# Designing a nanobody against a RelE/ParE family toxin

The target is a bacterial RelE/ParE family toxin from a type II toxin-antitoxin system.

Target sequence: MFSIEYYNEAVQRDILALPAPLLARYAGLTRRMTIDGPNLAEPHTKAFGDGLFELRLKATNGIARVFYCTLVGRRIVMLHGSVKKTQTTPVRHRRLAEIRMRNVKKC

Starting nanobody, numbered sequentially along the chain: QVQLQESGGGLVQAGGSLRLSCAASGSLFDDDAAGWYRQAPGKQREFVAISIEDRKLYAGSVKGRFTISRDNAKNTVYLQMNSLEPEDTAVYYCNVVNDDGEYWGQGTQVTVSA

Here is the predicted structure of the unmutated complex.
Amino acid sequence: MFSIEYYNEAVQRDILALPAPLLARYAGLTRRMTIDGPNLAEPHTKAFGDGLFELRLKATNGIARVFYCTLVGRRIVMLHGSVKKTQTTPVRHRRLAEIRMRNVKKC
Amino acid sequence: QVQLQESGGGLVQAGGSLRLSCAASGSLFDDDAAGWYRQAPGKQREFVAISIEDRKLYAGSVKGRFTISRDNAKNTVYLQMNSLEPEDTAVYYCNVVNDDGEYWGQGTQVTVSA
């Protein structure tokens, strides 16, 4: 089974503050990730290469994105989550996730 | 349509425990998300805990003190609250999210005195 970790307490707090329908999707899809692995394929996940992924959450009242990466030992690390007003992800969110991925992989 | 009714709230001293129950009027399936939120006066409603299948998530402020559980045969969700603090004082709401939508209970008051 894969384990799910958070980059830091602030990332965990932000993700768990998602609106209830989106948090329910997060809980369900991350449960599938612990069983089937980090890549659930589109439309649920997008792989960017180098082990960087984006979890795509959609519910009746909104859209959210959660960036995560994979580490050796079947470990998934949540890097950054945000609620979106559009289907596109601003470049700054992906850049932040990329920086955090590099930080966790150095350890 | 699912109707939710919370019970088990009340007044308790700091350090004490309470167990909240949430009875659902219809079937509660393993893949339905069931959880708890709370709202203190003048504050936004905040996440407490959620259960879906064998997955449980907790807000950082309650992790290690609160335990969510469910009994699908009884269509009931529980929240065991231990080591209660005055900051846990709030109206606690049961929440279910299924394929048809999101459902909320009317809330039960939990008051933790110093």

All structures and outcomes here are computed predictions, plausible but untested by experiment.

## 1. Alanine 33 to proline, tyrosine 58 to phenylalanine

The binder's Ala33, in CDR1, rests against the target's Ala24, while Tyr58 in CDR2 grazes the target's Gln12 and Leu16. What happens when the first becomes proline and the second phenylalanine?

The design comes out far behind the starting nanobody in the prediction, with no reliable placement on the target. Proline may distort the backbone, but its effect cannot be separated from the loss of the tyrosine hydroxyl.

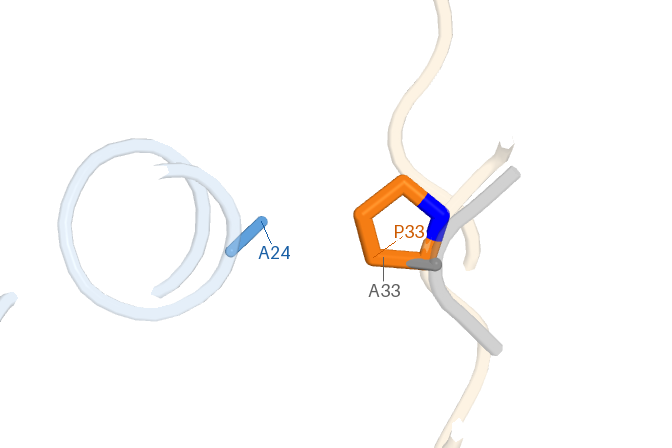
Alanine 33 to proline beside the target's Ala24, with the old side chain gray, the new one orange and the target blue. These views use one predicted model apiece and draw its polar contacts as dashes; the text follows the consensus of the predictions, so the two can differ.

## 2. Alanine 33 to leucine, tyrosine 58 to valine

Suppose instead that leucine replaces the binder's Ala33 against the target's Ala24, and valine replaces the lightly engaged Tyr58 of CDR2. How does this pair fare?

Predicted binding is greatly reduced, and the binder's position is again uncertain. Both replacements for Ala33 are larger, so space there may be tight, though neither is tested alone.

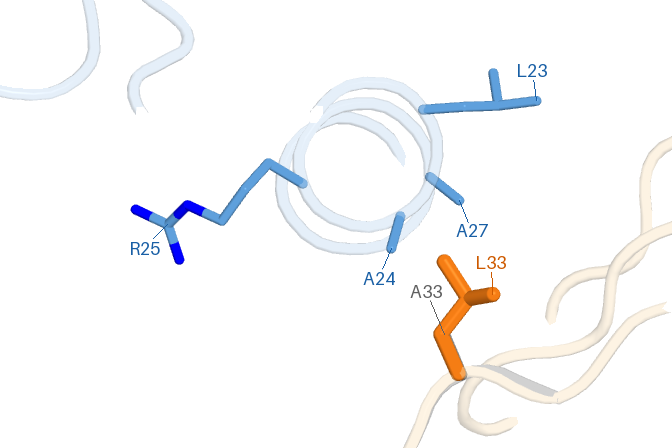
Alanine 33 to leucine, overlaid on the earlier pose near the target's Leu23, Ala24, Arg25 and Ala27.

## 3. Glutamate 53 to arginine

Glu53, in the binder's CDR2, lies against the target's Arg31. What does reversing its charge with arginine do?

This design comes out ahead in the prediction, and Arg53 is carried forward. It still leans on the target's Arg31, now bringing two positive charges close together. Arginines can stack their flat ends, and the binder's neighboring Asp54 may soften the repulsion, but the contacts alone do not explain the gain.

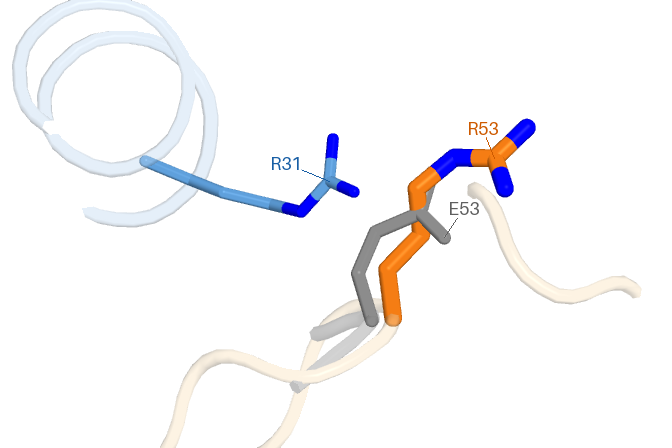
Glutamate 53 to arginine beside the target's Arg31.

## 4. Leucine 57 to phenylalanine

The binder's Leu57, also in CDR2, sits against Tyr26 and Ala27 on a target helix. How does an aromatic phenylalanine suit this spot?

It falls far behind the best design so far in the prediction, yielding no dependable complex. Both side chains are hydrophobic, so the likely difficulty is fitting a larger, rigid ring against the helix.

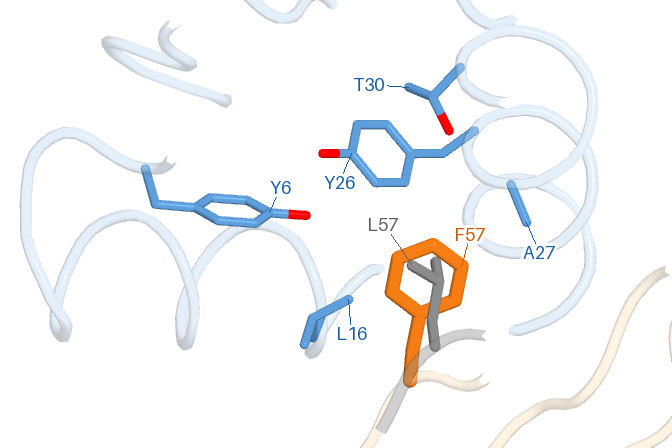
Leucine 57 to phenylalanine among the target's Tyr6, Leu16, Tyr26, Ala27 and Thr30.

## 5. Aspartate 54 to tyrosine, arginine 55 to valine

In CDR2, Asp54 forms a salt bridge with the target's Arg31. Its neighbor Arg55 lies along the target's Thr30 and Arg31, hydrogen bonding to Thr30 and the backbone of Ala27. What if they become tyrosine and valine, respectively?

Predicted binding drops sharply, and no clear docking emerges. Tyrosine cannot make the salt bridge, and valine's short side chain cannot hydrogen bond; either loss could be responsible.

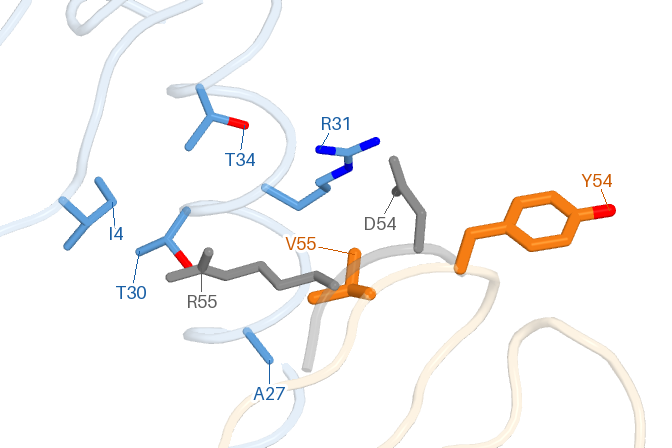
Aspartate 54 to tyrosine and arginine 55 to valine, with the target's Ile4, Ala27, Thr30, Arg31 and Thr34.

## 6. Arginine 53 to methionine

The binder's Arg53 touches the equally positive Arg31 of the target. What follows from substituting methionine, which is long but uncharged?

The design lands far behind in the prediction, without a trustworthy placement. Length alone seems insufficient, which suggests that arginine's polar tip contributes something despite the nearby charge.

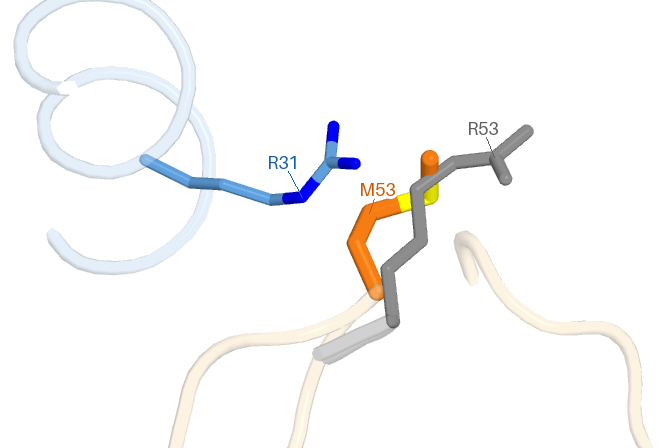
Arginine 53 to methionine, overlaid on the earlier pose beside the target's Arg31.

## 7. Valine 97 to isoleucine

Val97, in the binder's CDR3, nestles against the target's Pro21 and Ala24. Does the one extra carbon of isoleucine make a difference?

It does: predicted binding is greatly reduced, and the complex becomes uncertain. Valine may already fill the available space, leaving little room even for a conservative mutation.

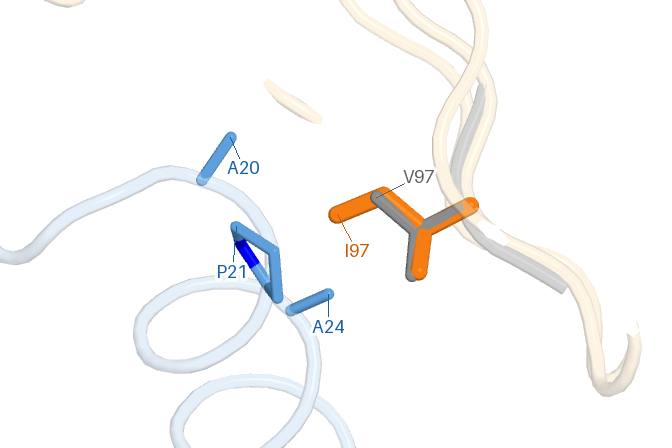
Valine 97 to isoleucine, overlaid on the earlier pose near the target's Ala20, Pro21 and Ala24.

## 8. Isoleucine 50 to threonine

The binder's Ile50, in CDR2, also meets the target's Ala24. How does threonine, similarly branched but smaller and polar, compare?

It comes out far behind in the prediction, with no settled position on the target. Threonine probably covers the alanine less well and places a hydroxyl where it has no good partner.

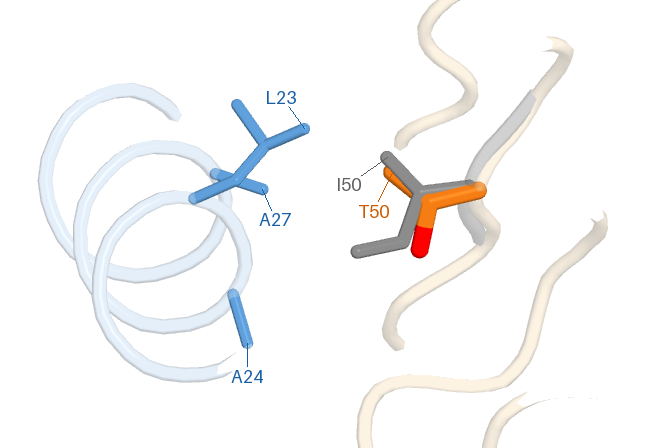
Isoleucine 50 to threonine, overlaid on the earlier pose near the target's Leu23, Ala24 and Ala27.

## 9. Arginine 53 to leucine, asparagine 95 to arginine

The binder's Arg53 contacts the target's Arg31, while Asn95 in CDR3 just brushes the target's Ala20. What if position 53 takes leucine and position 95 takes arginine?

Predicted binding is much reduced, and the binder cannot be placed with confidence. Leucine removes a polar tip, as methionine does, while the new arginine brings bulk and charge toward a nonpolar patch. Either could account for the result.

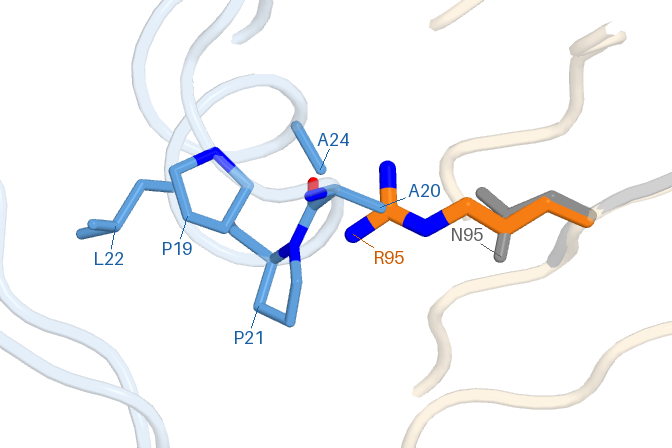
Asparagine 95 to arginine, overlaid on the earlier pose near the target's Pro19, Ala20, Pro21, Leu22 and Ala24.

## 10. Isoleucine 52 to tyrosine

Ile52, in the binder's CDR2, covers the target's small Ala27 and Gly28. What does a tyrosine do on this surface?

The prediction puts it far behind the best design so far. Tyr52 keeps both contacts and also reaches the target's Arg31, so touching more residues is no guarantee of a gain. The contacts leave the loss unexplained, although a ring may fit this shallow surface less snugly.

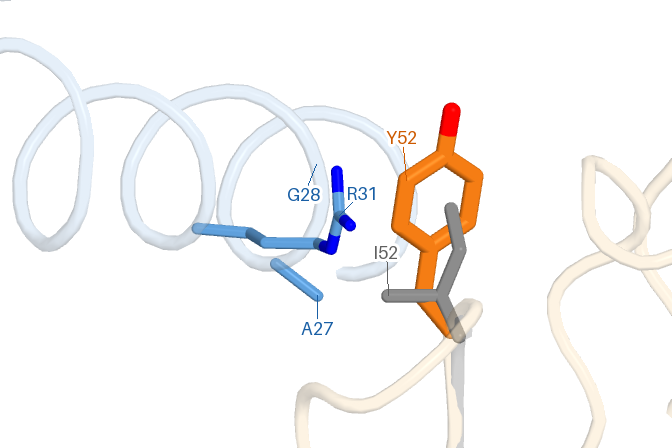
Isoleucine 52 to tyrosine against the target's Ala27, Gly28 and Arg31.

## 11. Arginine 53 to aspartate

Return to the binder's Arg53, next to the target's Arg31. How does a negatively charged aspartate fare there?

Predicted binding falls steeply, and no reliable arrangement is found. Opposite charge is apparently not enough. Taken with the glutamate and methionine designs, this suggests that the position favors both reach and a charged end.

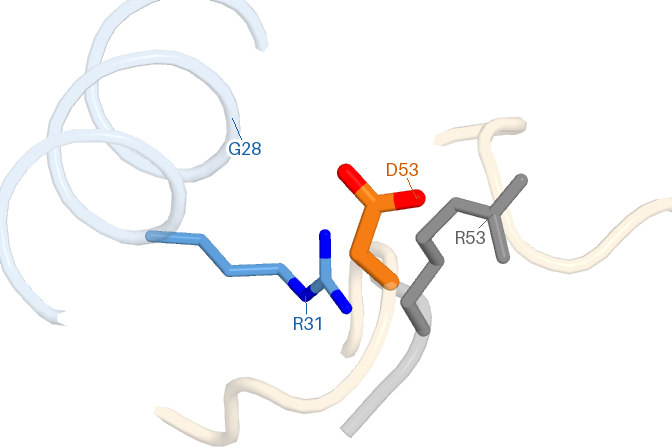
Arginine 53 to aspartate, overlaid on the earlier pose near the target's Gly28 and Arg31.

## 12. Isoleucine 52 to glutamine

What if flexible, polar glutamine takes the place of the binder's Ile52 over the target's Ala27 and Gly28?

This design trails far behind in the prediction, its docking unresolved. Those target residues offer an amide no side-chain partner. Alongside the tyrosine result, this points to a preference for a compact aliphatic residue.

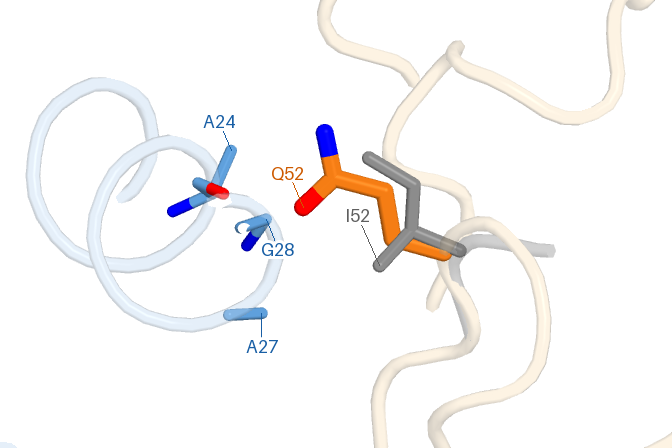
Isoleucine 52 to glutamine, overlaid on the earlier pose near the target's Ala24, Ala27 and Gly28.

## 13. Phenylalanine 29 to lysine

Phe29, in the binder's CDR1, makes no lasting contact with the target. What should we expect from changing it to lysine?

Predicted binding is improved, and Lys29 joins Arg53 in the best design so far. Lysine makes no consistent contact either, so the interface offers no explanation. Perhaps a charged residue suits this loop better than a hydrophobic ring.

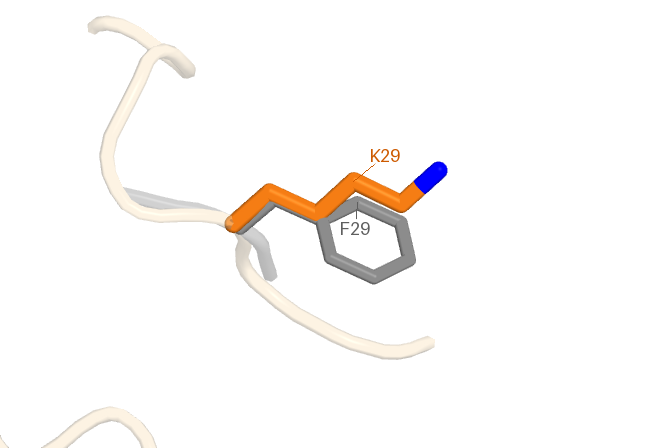
Phenylalanine 29 to lysine, with no target residue near enough to draw.

## 14. Arginine 53 to tryptophan, aspartate 54 to tyrosine

The binder's Arg53 and Asp54 both engage the target's Arg31, one by packing and the other by a salt bridge. How do tryptophan and tyrosine compare in their places?

They come out far behind in the prediction. Trp53 still lies against the target's Arg31, but Tyr54 only skims it, and the binder's Arg55 loses its hydrogen bond to the target's Ala27 backbone. Losing that bond and the salt bridge is a plausible cause, though neither mutation is isolated.

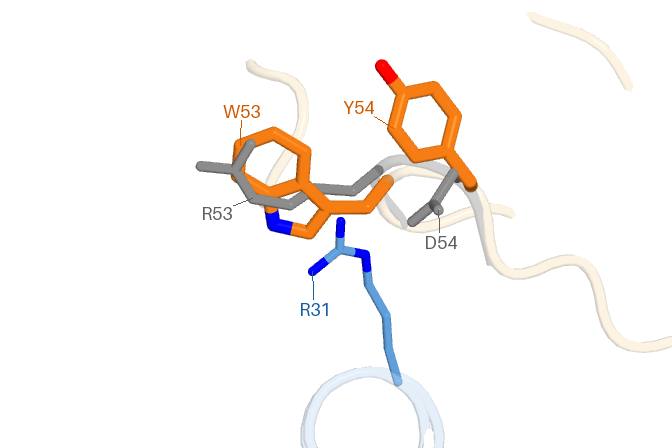
Arginine 53 to tryptophan and aspartate 54 to tyrosine around the target's Arg31.

## 15. Leucine 57 to isoleucine

The binder's Leu57 touches the target's Tyr26 and Ala27. Does it matter if isoleucine moves the branch one carbon nearer the backbone?

Predicted binding is greatly reduced. The binder shifts on the target, Ile57 finds no stable contact, and the hydrogen bond from the binder's Arg55 to the target's Ala27 backbone disappears. In these surroundings, leucine's shape may help hold CDR2 in place.

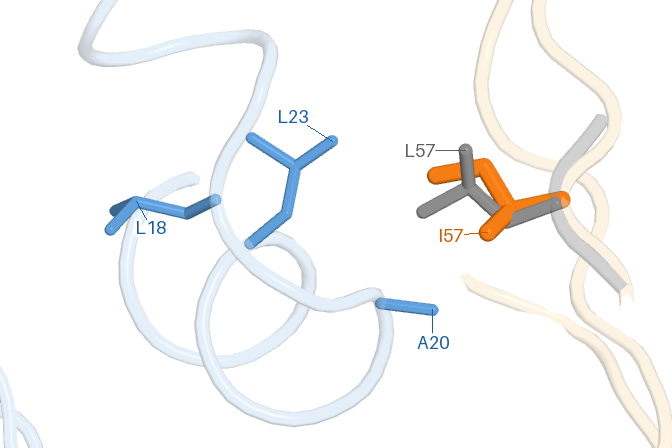
Leucine 57 to isoleucine, with the old binder overlaid on the new pose and the target's Leu18, Ala20 and Leu23 drawn.

## 16. Leucine 57 to proline

And what if proline replaces the binder's Leu57 beside the target's Tyr26 and Ala27?

The design ends up far behind in the prediction, with no convincing placement. Proline has less reach and restricts the backbone, and either property could disturb packing against the helix.

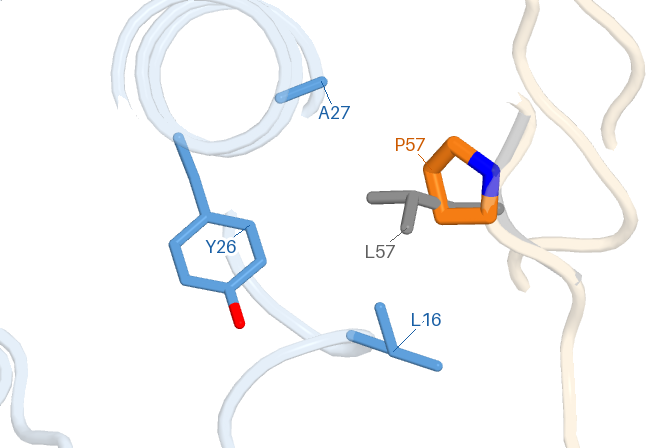
Leucine 57 to proline, overlaid on the earlier pose near the target's Leu16, Tyr26 and Ala27.

## 17. Arginine 55 to tryptophan, leucine 57 to isoleucine

The binder's Arg55 rests on the target's Thr30 and Arg31, with hydrogen bonds to Thr30 and the Ala27 backbone. The binder's Leu57 meets the target's Tyr26 and Ala27. What happens with tryptophan at 55 and isoleucine at 57 together?

Predicted binding is improved, and both mutations are kept. Trp55 preserves arginine's contacts and hydrogen bonds while adding packing against the target's Ile4, Ala27 and Thr34. Ile57 now touches the target's Leu16, Tyr26 and Ala27, and the binder's Ile50 also reaches that alanine.

Only the tryptophan separates this design from design 15, so it makes the difference between them. Its broad ring probably anchors the loop where isoleucine can fit. Whether it would do as well alongside leucine is untested.

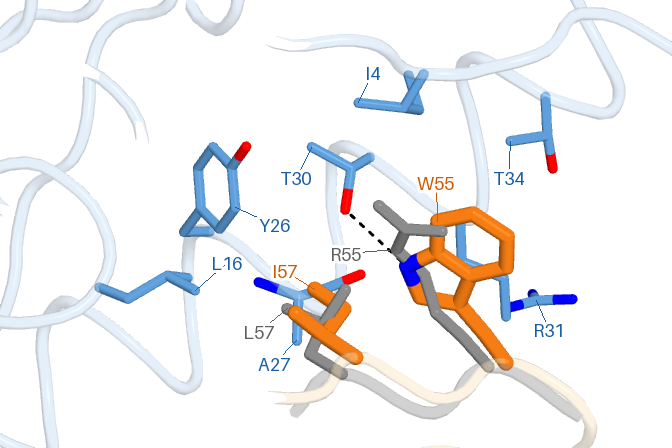
Arginine 55 to tryptophan and leucine 57 to isoleucine, with the target's Ile4, Leu16, Tyr26, Ala27, Thr30, Arg31 and Thr34.

## 18. Tyrosine 58 to arginine, valine 97 to leucine

The binder's Tyr58 lightly touches the target's Gln12 and Leu16, and Val97 in CDR3 sits on the target's Pro21 and Ala24. How do arginine at 58 and leucine at 97 fare?

Predicted binding is sharply reduced, leaving no credible complex. Crowding at position 97 would agree with design 7, but losing Tyr58 may also matter.

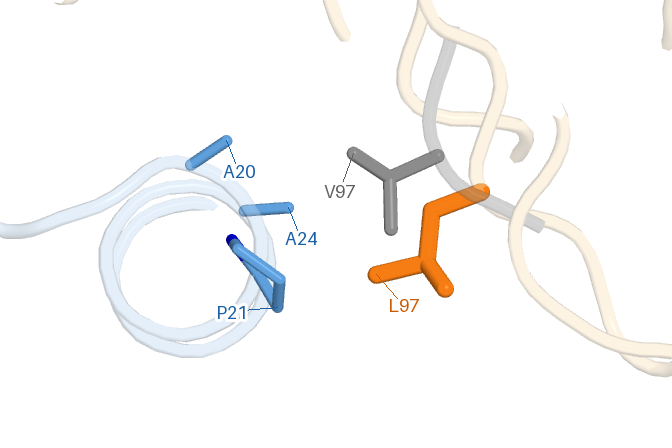
Valine 97 to leucine near the target's Ala20, Pro21 and Ala24.

## What this target wants from a binder

Design 17 is the best overall, far ahead of the start in the prediction and with a confidently modelled interface. It carries phenylalanine 29 to lysine, glutamate 53 to arginine, arginine 55 to tryptophan and leucine 57 to isoleucine.

Final sequence: QVQLQESGGGLVQAGGSLRLSCAASGSLKDDDAAGWYRQAPGKQREFVAISIRDWKIYAGSVKGRFTISRDNAKNTVYLQMNSLEPEDTAVYYCNVVNDDGEYWGQGTQVTVSA

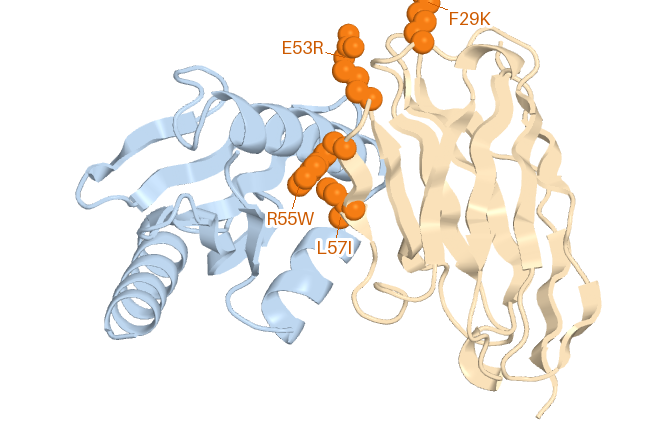
The final complex, with the target pale blue, the binder pale orange and the mutated side chains as orange spheres.

The predictions favor a close nonpolar fit over the target's small helical residues Ala20, Pro21, Ala24, Ala27 and Gly28. The binder supplies it with aliphatic Ala33, Ile50, Ile52 and Val97. Around these, framework Tyr37 and Trp104 cover the target's Ala20, framework Phe47 meets the target's Leu16 and Leu23, and Glu102 of CDR3 touches the target's Pro21, though none of these surrounding binder positions is varied.

Toward the target's Thr30 and Arg31, the favored binder combines broad packing and hydrogen bonds at Trp55 with a salt bridge from Asp54 and a long, charged Arg53. Position 57 suits a branched aliphatic residue, with isoleucine favored only alongside Trp55. Away from the interface, lysine is preferred to phenylalanine at 29.

The predictions disfavor polar replacements at binder positions 50 and 52, aromatic rings at 52 and 57, proline at 57, extra bulk at 97, and short or uncharged residues at 53. Replacing the binder's Ala33, Asp54, Tyr58 or Asn95 also looks risky, although that evidence comes only from paired mutations.